Engineer: The target is a copper-binding protein from Sphingomonas, and the binder is a minibinder.
Target sequence: MTTKSIIIAGTALLLAPGSTTAWAQSAKPAAAAKVGTGAGTITALDTRAGTVTIKHGAIPAIGWPAMTMTFRASPPTLLKNLRTGQRVGFTAKAQGMNAEVTAIRPQ
Starting binder: SNNPYANFELSEEVKEEMMRELKRRMPGARSAEEILEEFMEILKEEFGRDDEDDYEFLYMMALKLLDYYLN

This is the structural model for those sequences.
């Protein structure tokens, strides 16, 4: 395996989550957090879980294409007075496999 | 308990555009592994990802595109 094989299995991860002499260069710490502003339509809300699902356009600042994704609201009270079907602007904080909304408002 | 990223869906427009780009780059029959790797390359070029920490999310996007290709 050439260059791809080193990374293919997300296998630097075995170097990352594990504890080895060289694993200090691994991704033991999670990916750096990235923040971006998005816009989209709320397709689902779960105020008990503190989550919102948004069908949004691309968010270039964090390298995301247009997609539908469920975000945790931080804090959960951001979701007060929101409803499905609303068009919103929001601030997303992305880190690895985690996504949060840190600000959200109707447009 | 669920990973919020487990249920994301790429837009139909993005999926269709990725299919067109794949066909441009790889005419003819190829293995699923080759197709997956090509989606990874296209996504890297489109989104400029060069840090390894985003690799897992990129890989999940490529898997969804491969599933779309195979159906």
């Amino acid at each position: 395996m050439t260059t791809k094989s080193i990374i293919i299995a997300g296998t630097a991860l075995l170097l990352a989550p594990g504890s080895t002499t060289a694993w200090a260069q691994s991704a033991k710490p999670a990916a750096a957090a990235k923040v971006g502003t998005g816009a989209g339509t709320i397709t689902a809300l779960d105020t008990r879980a503190g989550t919102v699902t948004i069908k949004h356009g691309a968010i270039p600042a964090i390298g995301w294409p247009a997609m539908t994704m469920t975000f945790r609201a931080s804090p959960p009270t951001l979701l007060k007075n929101l409803r499905t079907g609303q068009r919103v602007g929001f601030t997303a904080k992305a880190q690895g496999m985690n996504a949060e909304v840190t600000a959200i408002r109707p447009q | 308990s669920n990973n919020p990223y487990a249920n994301f869906e790429l837009s139909e427009e993005v999926k269709e555009e990725m299919m067109r780009e794949l066909k441009r780059r790889m005419p003819g029959a190829r293995s699923a592994e080759e197709i997956l790797e090509e989606f990874m390359e296209i996504l890297k070029e489109e989104f400029g990802r060069d840090d390894e920490d985003d690799y897992e999310f990129l890989y999940m996007m490529a898997l969804k595109l491969l599933d779309y290709y195979l159906n």
Everything said here about structure and binding is computed by models; no experiment has tested any of it. The first mutant is Y5K + F8Y + E9G, three substitutions in the binder's N-terminal loop. How does it fare against the starting design?

Analyst: Its computed binding goes down sharply, so the starting design remains the incumbent. There, Y5 packs on the target's M69, G96 and M97, and its side chain H-bonds to the backbone of G96. F8 packs on M69, and the backbone of E9 H-bonds to that of T68. The mutant has no reliably predicted placement, so its new contacts can't be read. Probably a charged lysine suits the methionines around position 5 poorly, but the three substitutions can't be separated.

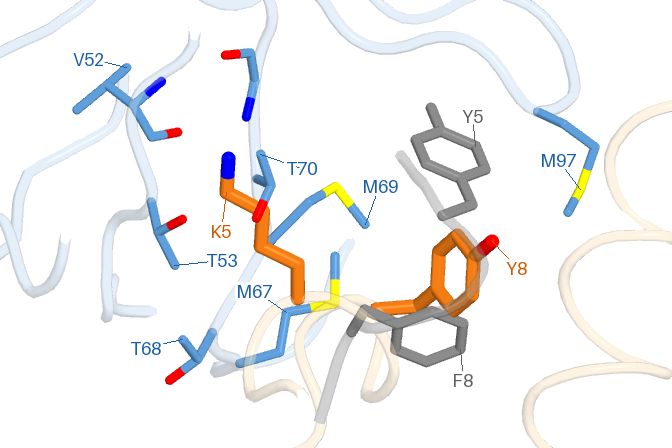
Y5K and F8Y, with the mutant laid onto the earlier pose: old side chains gray, new ones orange, and target residues blue, including M67, M69 and M97. Only one of the repeated predictions is pictured each time, with dashes for its possible hydrogen bonds; the description keeps to bonds found in a majority of the models.

Engineer: Next is Y5F + E56A. One substitution is in the same loop, the other in helix 3. What changes?

Analyst: Very little: predicted binding is about level, and the incumbent stays. F5 gives up the side-chain H-bond to G96 but still packs on the target's M69 and M97, and adds N98 and A99. A56 keeps the contact with M97 that E56 has. My inference is that the aromatic ring matters more at position 5 than the tyrosine's hydroxyl.

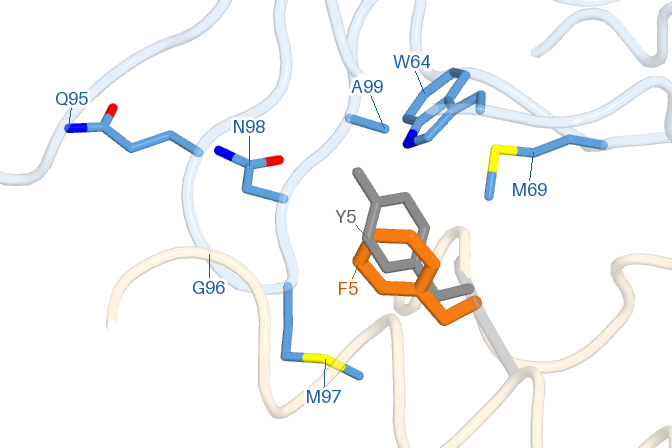
Y5F, beside the target's M69, G96, M97, N98 and A99.

Engineer: Then F47Y + R49L, at the end of helix 2 and in the loop just after it. Up or down?

Analyst: Up. Predicted binding is stronger, and this mutant becomes the incumbent. F47 packs on the target's G63 and P65; Y47 keeps both and reaches W64. R49 only grazes I62 and G63, whereas L49 packs on G63. The binder also shifts, and Y5 loses its H-bond to G96. A plausible reason is that leucine, being uncharged and greasy, settles better on this surface than arginine, though the pair can't be split.

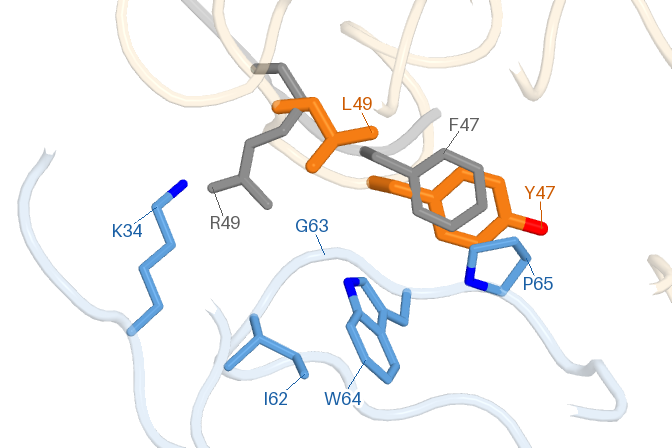
F47Y and R49L, near the target's I62, G63, W64 and P65.

Engineer: On that background comes F8M + E38M, the first in the N-terminal loop and the second in helix 2. What does the prediction say?

Analyst: Computed binding goes up again, and both substitutions are carried forward. M8 packs on the target's M67 and M69, just as F8 does in the previous incumbent. Position 38 has no steady target contact before or after. Nearby, P4 now packs on M97, Y5 on A99, and the side chain of D53 H-bonds to the backbone of A32, while L10 loses P65 and V14 loses A66. Perhaps flexible methionine fits between the target's methionines more easily than a rigid ring.

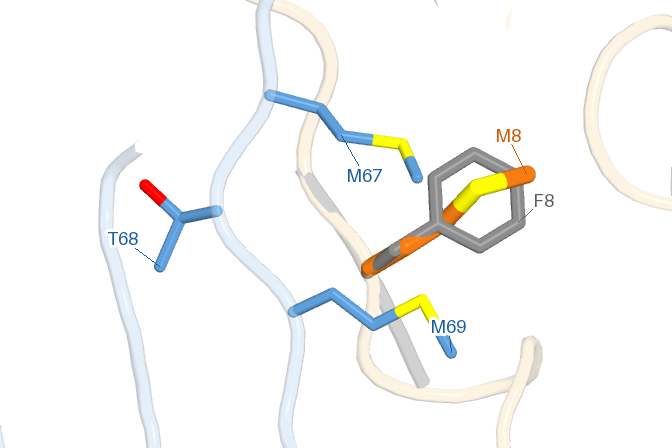
F8M, with the target's M67, T68 and M69.

Engineer: Now V14S + D54E: a small polar residue in helix 1, and a longer acid in helix 3.

Analyst: Predicted binding is far weaker, and the incumbent holds. V14 packs on the target's P65. S14 loses that and instead H-bonds through its side chain to the backbone of A66. E54 keeps D54's packing and salt bridge with K34, so the contacts show no fault there. The pose shifts too: Y5 leaves W64 and L10 leaves M67. The likeliest reason is that polar serine is a poor partner for proline, but D54E can't be cleared.

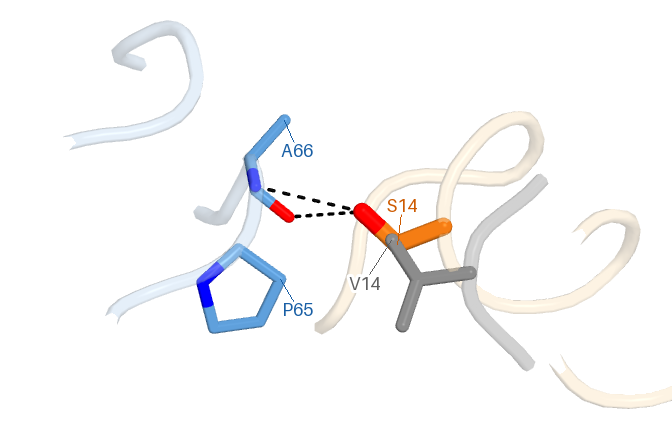
V14S, next to the target's P65 and A66.

Engineer: What about E9L + F57Y, in the N-terminal loop and helix 3?

Analyst: This one drops a long way in computed binding, and the incumbent is unchanged. In the incumbent, F57 packs on the target's W64, P65 and M67, and E9 holds T68 backbone to backbone. No trustworthy pose comes out for the mutant, so the loss can't be traced to a contact. One possibility is that tyrosine's added hydroxyl is unwelcome in F57's greasy surroundings.

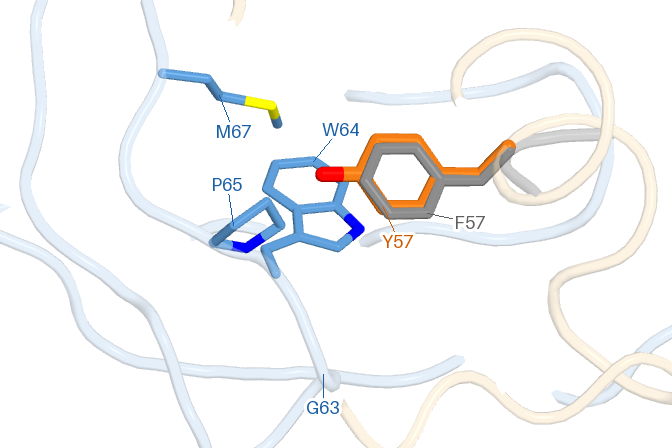
F57Y, with the mutant laid onto the earlier pose, near the target's G63, W64, P65 and M67.

Engineer: Next, M8E + E56L. One position gains a charge and the other loses one.

Analyst: Predicted binding is weaker, so neither substitution is kept. E8 still packs on the target's M67 and M69, as M8 does. L56 keeps M97 but loses G96. Around them, N3 lets go of M97, P4 of A99 and Y5 of W64, while L10 gains P65 and V14 gains A66. A charged glutamate probably sits less comfortably than methionine against two methionines, although E56L may share the blame.

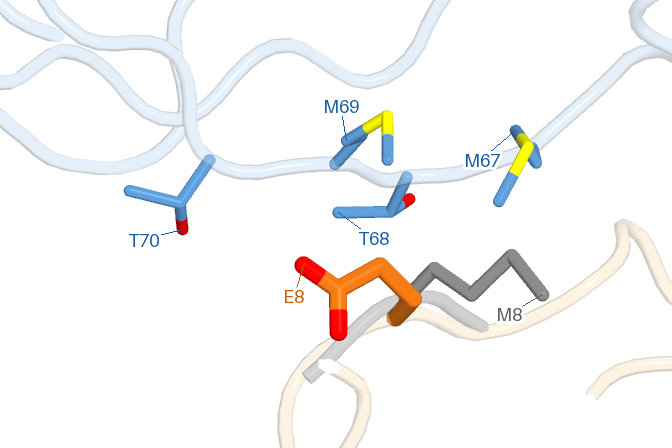
M8E, with the target's M67, T68, M69 and T70.

Engineer: And N2E + E52A, both in loops?

Analyst: No real change in computed binding, and the incumbent stays. Residue 2 only grazes the target's M97, and residue 52 only grazes A31, before and after alike. Side chains this far out on the rim probably have little to gain or lose.

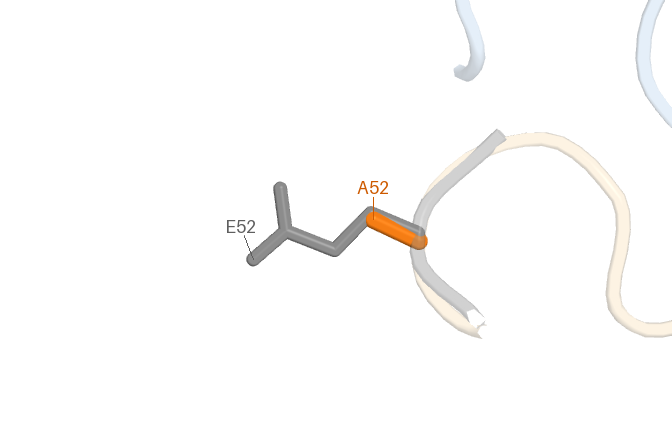
E52A, where no target residue is close enough to be drawn.

Engineer: Y5W + E9R puts a larger aromatic at position 5 and reverses the charge at position 9. Does the extra size help?

Analyst: Not in this mutant: predicted binding is weaker, and the incumbent remains. Y5 packs on the target's W64, M69 and A99. W5 keeps all three, adds M67 and M97, and H-bonds through its side chain to the backbone of M97. R9 keeps the backbone H-bond with T68 and packs on it. But N3 loses M97, and P4 loses both M97 and A99. The bulk of tryptophan may crowd out these neighbors, though R9 could also contribute.

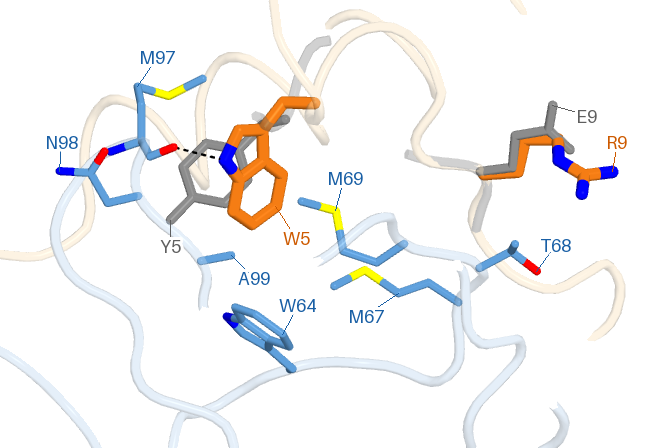
Y5W and E9R, with the old binder laid onto the new pose, near the target's W64, M67, T68, M69, M97 and A99.

Engineer: Then L10R + D50E, again both in loops.

Analyst: Computed binding falls steeply, and the incumbent stands. L10 packs on the target's M67, while D50 only grazes K34. The mutant's pose is too uncertain to show what replaces these contacts. A charged arginine is probably a bad exchange for leucine beside a methionine. D50E keeps its charge and looks the milder change, but it isn't tested separately.

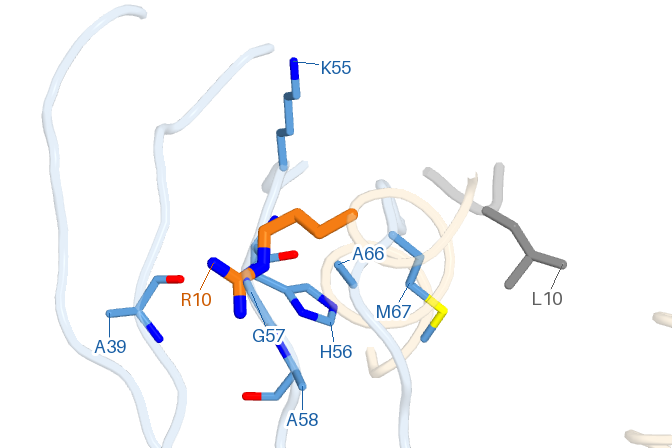
L10R, with the mutant laid onto the earlier pose, near the target's K55, H56, A66 and M67.

Engineer: Next is P4N + Y5E + D51A, three loop substitutions.

Analyst: Another large loss in predicted binding, and nothing is carried forward. In the incumbent, P4 packs on the target's M97, N98 and A99, and Y5 on W64, M69 and A99. D51 has no steady contact. The mutant can't be placed with confidence. Swapping an aromatic ring for a negative charge at position 5 is the likeliest problem, given its greasy neighbors, but P4N changes a contact residue too.

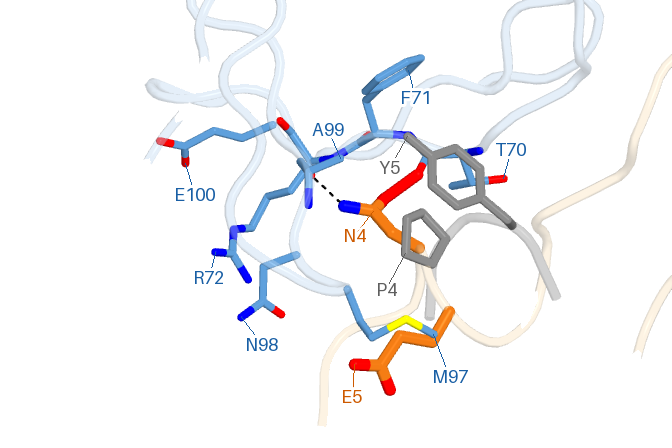
P4N and Y5E, near the target's T70, M97, N98 and A99.

Engineer: N7A + Y47R + F57W touches the N-terminal loop, helix 2 and helix 3. What happens?

Analyst: Computed binding drops heavily, leaving the incumbent in place. Y47 packs on the target's G63 and P65, and F57 on W64, P65 and M67, while N7 only grazes T68. Again the mutant has no dependable pose. Arginine brings charge to a spot where an aromatic lies against proline, and tryptophan may be too large for F57's place. Which matters more is unknown.

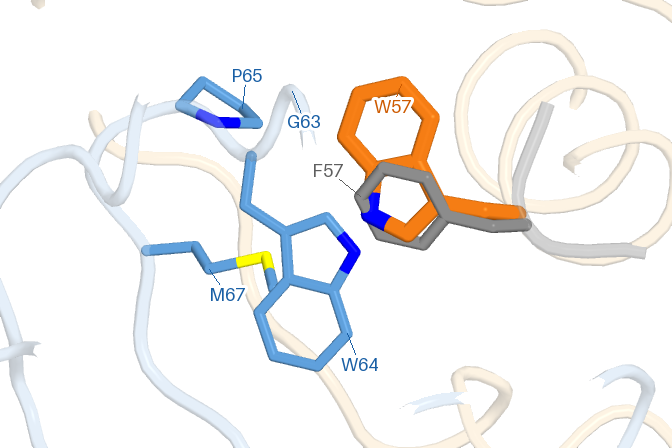
F57W, with the mutant laid onto the earlier pose, near the target's G63, W64, P65 and M67.

Engineer: G48W + E56L next, in the loop after helix 2 and in helix 3.

Analyst: Predicted binding is weaker, and the incumbent is retained. G48 only grazes the target's K34, and W48 finds no steady contact at all. L56 holds M97 but loses G96, Y5 loses A99, and L10 gains P65. These are modest changes that don't fully explain the result. Perhaps a large aromatic left without a partner is simply a poor replacement for glycine.

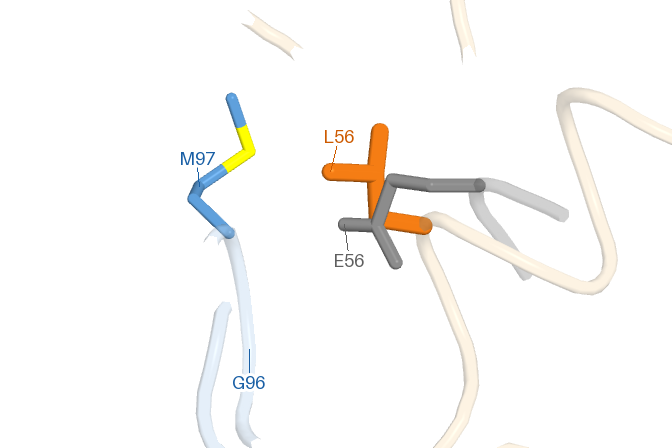
E56L, beside the target's G96 and M97.

Engineer: What of N2Q + E52Y, at two loop positions?

Analyst: Predicted binding barely moves, so the incumbent stays. Q2 grazes the target's M97 as N2 does. E52 only grazes A31, whereas Y52 packs on P29 and H-bonds through its side chain to the backbone there. The new contact brings no computed gain, perhaps because it lies at the edge.

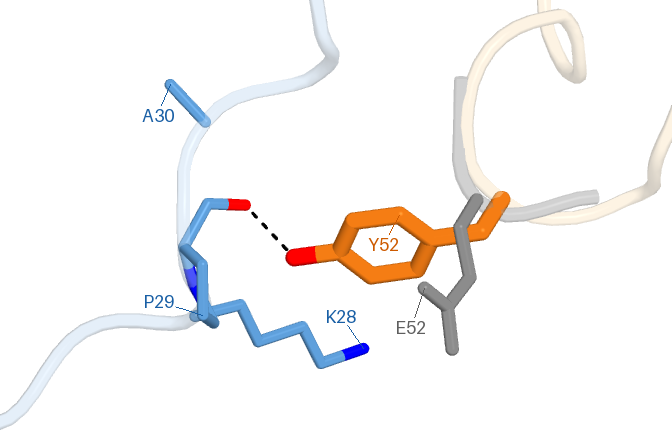
E52Y, near the target's K28, P29 and A30.

Engineer: Now L10P + V14F + D53E, spanning two loops and helix 1.

Analyst: Computed binding goes up, and all three substitutions join the incumbent. L10 packs on the target's M67, while P10 only grazes A66 and M67. F14 keeps V14's packing on P65. D53 packs on A32 and H-bonds to its backbone through the side chain; E53 gives that up to pack on K34 and form a salt bridge with it. That pairing of opposite charges is a reasonable source of the gain, but the three aren't tested apart.

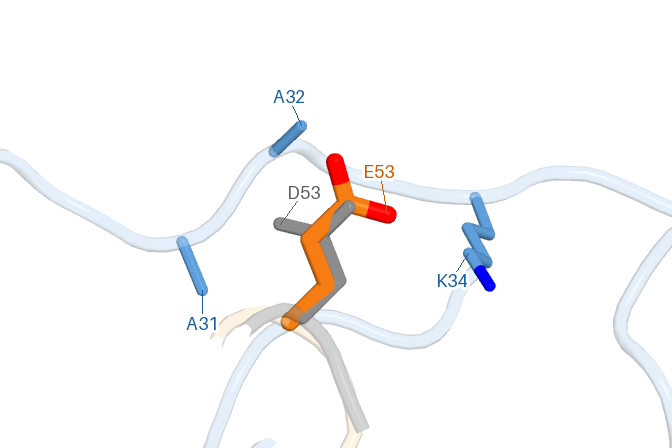
D53E, with the target's A31, A32 and K34.

Engineer: P4N + Y5L + M8F changes three contact residues in the N-terminal loop. Does it hold up?

Analyst: Predicted binding is weaker, and the incumbent is kept. P4 packs on the target's M97 and A99; N4 has only a side-chain H-bond to the backbone of A99. Y5 packs on W64, M69 and A99, while L5 touches only M97. F8 keeps M8's contacts with M67 and M69. New polar links appear, from S11 to the backbone of A66 and from D51 to K34, yet they don't make up the difference. Leucine probably covers too little surface to replace tyrosine's ring.

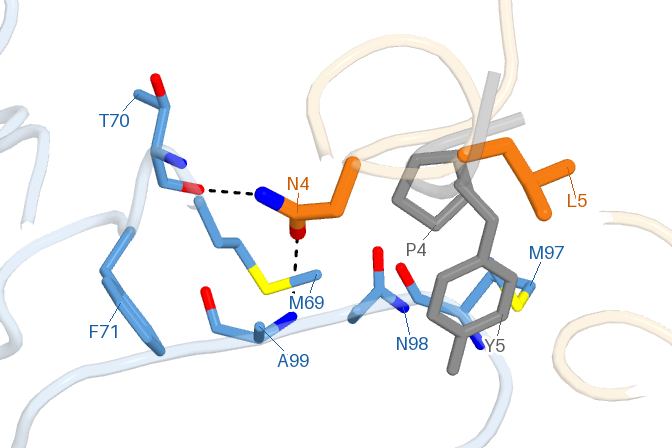
Y5L and P4N, with the old binder laid onto the new pose, near the target's M69, M97, N98 and A99.

Engineer: And D54R + F57M, both in helix 3?

Analyst: Computed binding goes down by a wide margin, and the incumbent stays. D54 forms a salt bridge with the target's K34. R54 puts a like charge close to that lysine, though it also H-bonds through its side chain to the backbone of I62. M57 keeps F57's packing on W64 and M67, and E56 loses G96. Repulsion between the two positive charges is the most natural explanation, without excusing F57M.

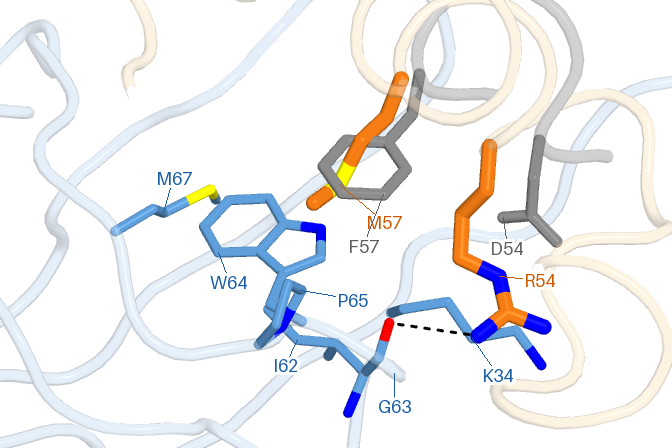
F57M and D54R, with the old binder laid onto the new pose, near the target's K34, I62, W64 and M67.

Engineer: P4N + K23E pairs the loop substitution with one in helix 1. What then?

Analyst: Predicted binding is weaker, so the incumbent remains. N4 keeps the target's M97 but loses A99, and residue 23 has no steady contact either way. The pose shifts: N3 loses M97, and Y5 loses W64 and M69. In return, N7 packs on T70 and H-bonds to it backbone to backbone, and S11 H-bonds through its side chain to the backbone of A66. The loss of Y5's greasy contacts probably outweighs these additions.

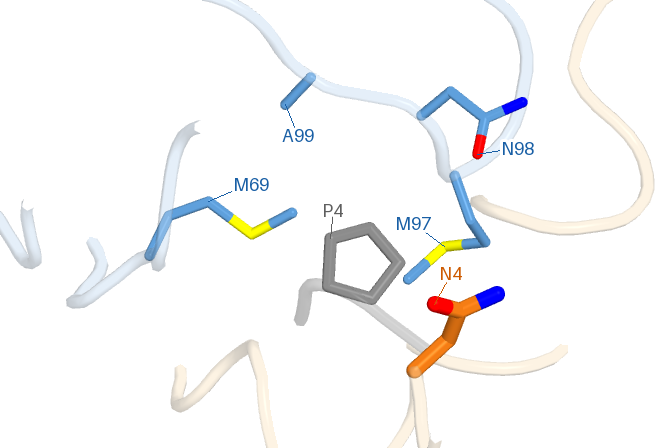
P4N, with the target's M69, M97, N98 and A99.

Engineer: Then P4N + F14V + D50Y, in the loop, helix 1 and a second loop.

Analyst: Computed binding is about the same, and the incumbent isn't replaced. N4 H-bonds to the target's M97 backbone to backbone, packs on N98 and A99, and H-bonds through its side chain to the backbone of A99. V14 still packs on P65, as F14 does, and residue 50 has no steady contact. Y5 trades A99 for M97, D51 gains a salt bridge with K34, and M61 loses P65. Gains and losses seem to offset each other.

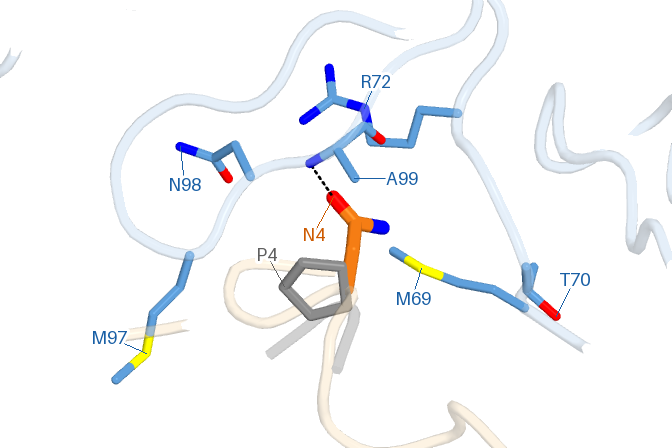
P4N, near the target's M69, T70, M97, N98 and A99.

Engineer: Which design is best overall, and what does it teach about this target?

Analyst: The best is the mutant that brings in L10P + V14F + D53E, on top of F47Y + R49L and F8M + E38M. Its predicted binding is far stronger than the starting design's.
Final binder: SNNPYANMEPSEEFKEEMMRELKRRMPGARSAEEILEMFMEILKEEYGLDDEEDYEFLYMMALKLLDYYLN

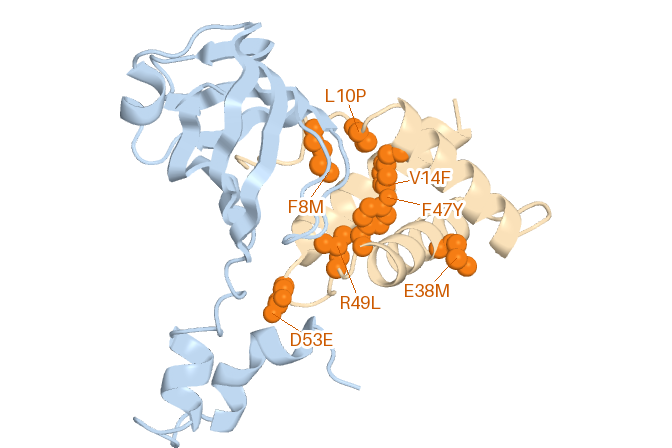
The whole final complex, with the target pale blue, the binder pale orange and the side chains that differ from the start shown as orange spheres.

Engineer: So what do the predictions favor in a binder for this target?

Analyst: They favor a greasy, partly aromatic face with acids at one edge. In the N-terminal loop, position 5 wants an aromatic ring against the target's W64, M69 and A99. Tyrosine serves, and phenylalanine holds level alongside E56A; lysine, glutamate, leucine and tryptophan all appear in weaker mutants. Position 8 favors methionine against M67 and M69. Proline at position 4 is the safer choice: asparagine appears in three weaker mutants and one level one. The backbones of E9 and S11 H-bond to those of T68 and A66, and every substitution tried at position 9 sits in a weaker mutant.

Around P65, position 14 wants a nonpolar side chain, and valine and phenylalanine both look workable. Y47 and L49 cover G63, with Y47 also on P65. F57, against W64 and M67, is best left alone: tyrosine, tryptophan and methionine each come with a large predicted loss, though never as the only change.

Facing K34, positions 53 and 54 want acids, and arginine at 54 is one to avoid. At position 56, glutamate is the safe choice; alanine comes out level, while leucine appears in two weaker mutants. Positions 2 and 52 tolerate change but offer no computed gain.

The main things to avoid are charges among the methionines and prolines, and polar replacements for greasy contacts. More contacts don't guarantee stronger predicted binding either, as the Y5W + E9R mutant shows. Most of these substitutions are tested in company, so each lesson about a single position is a lead rather than a proof.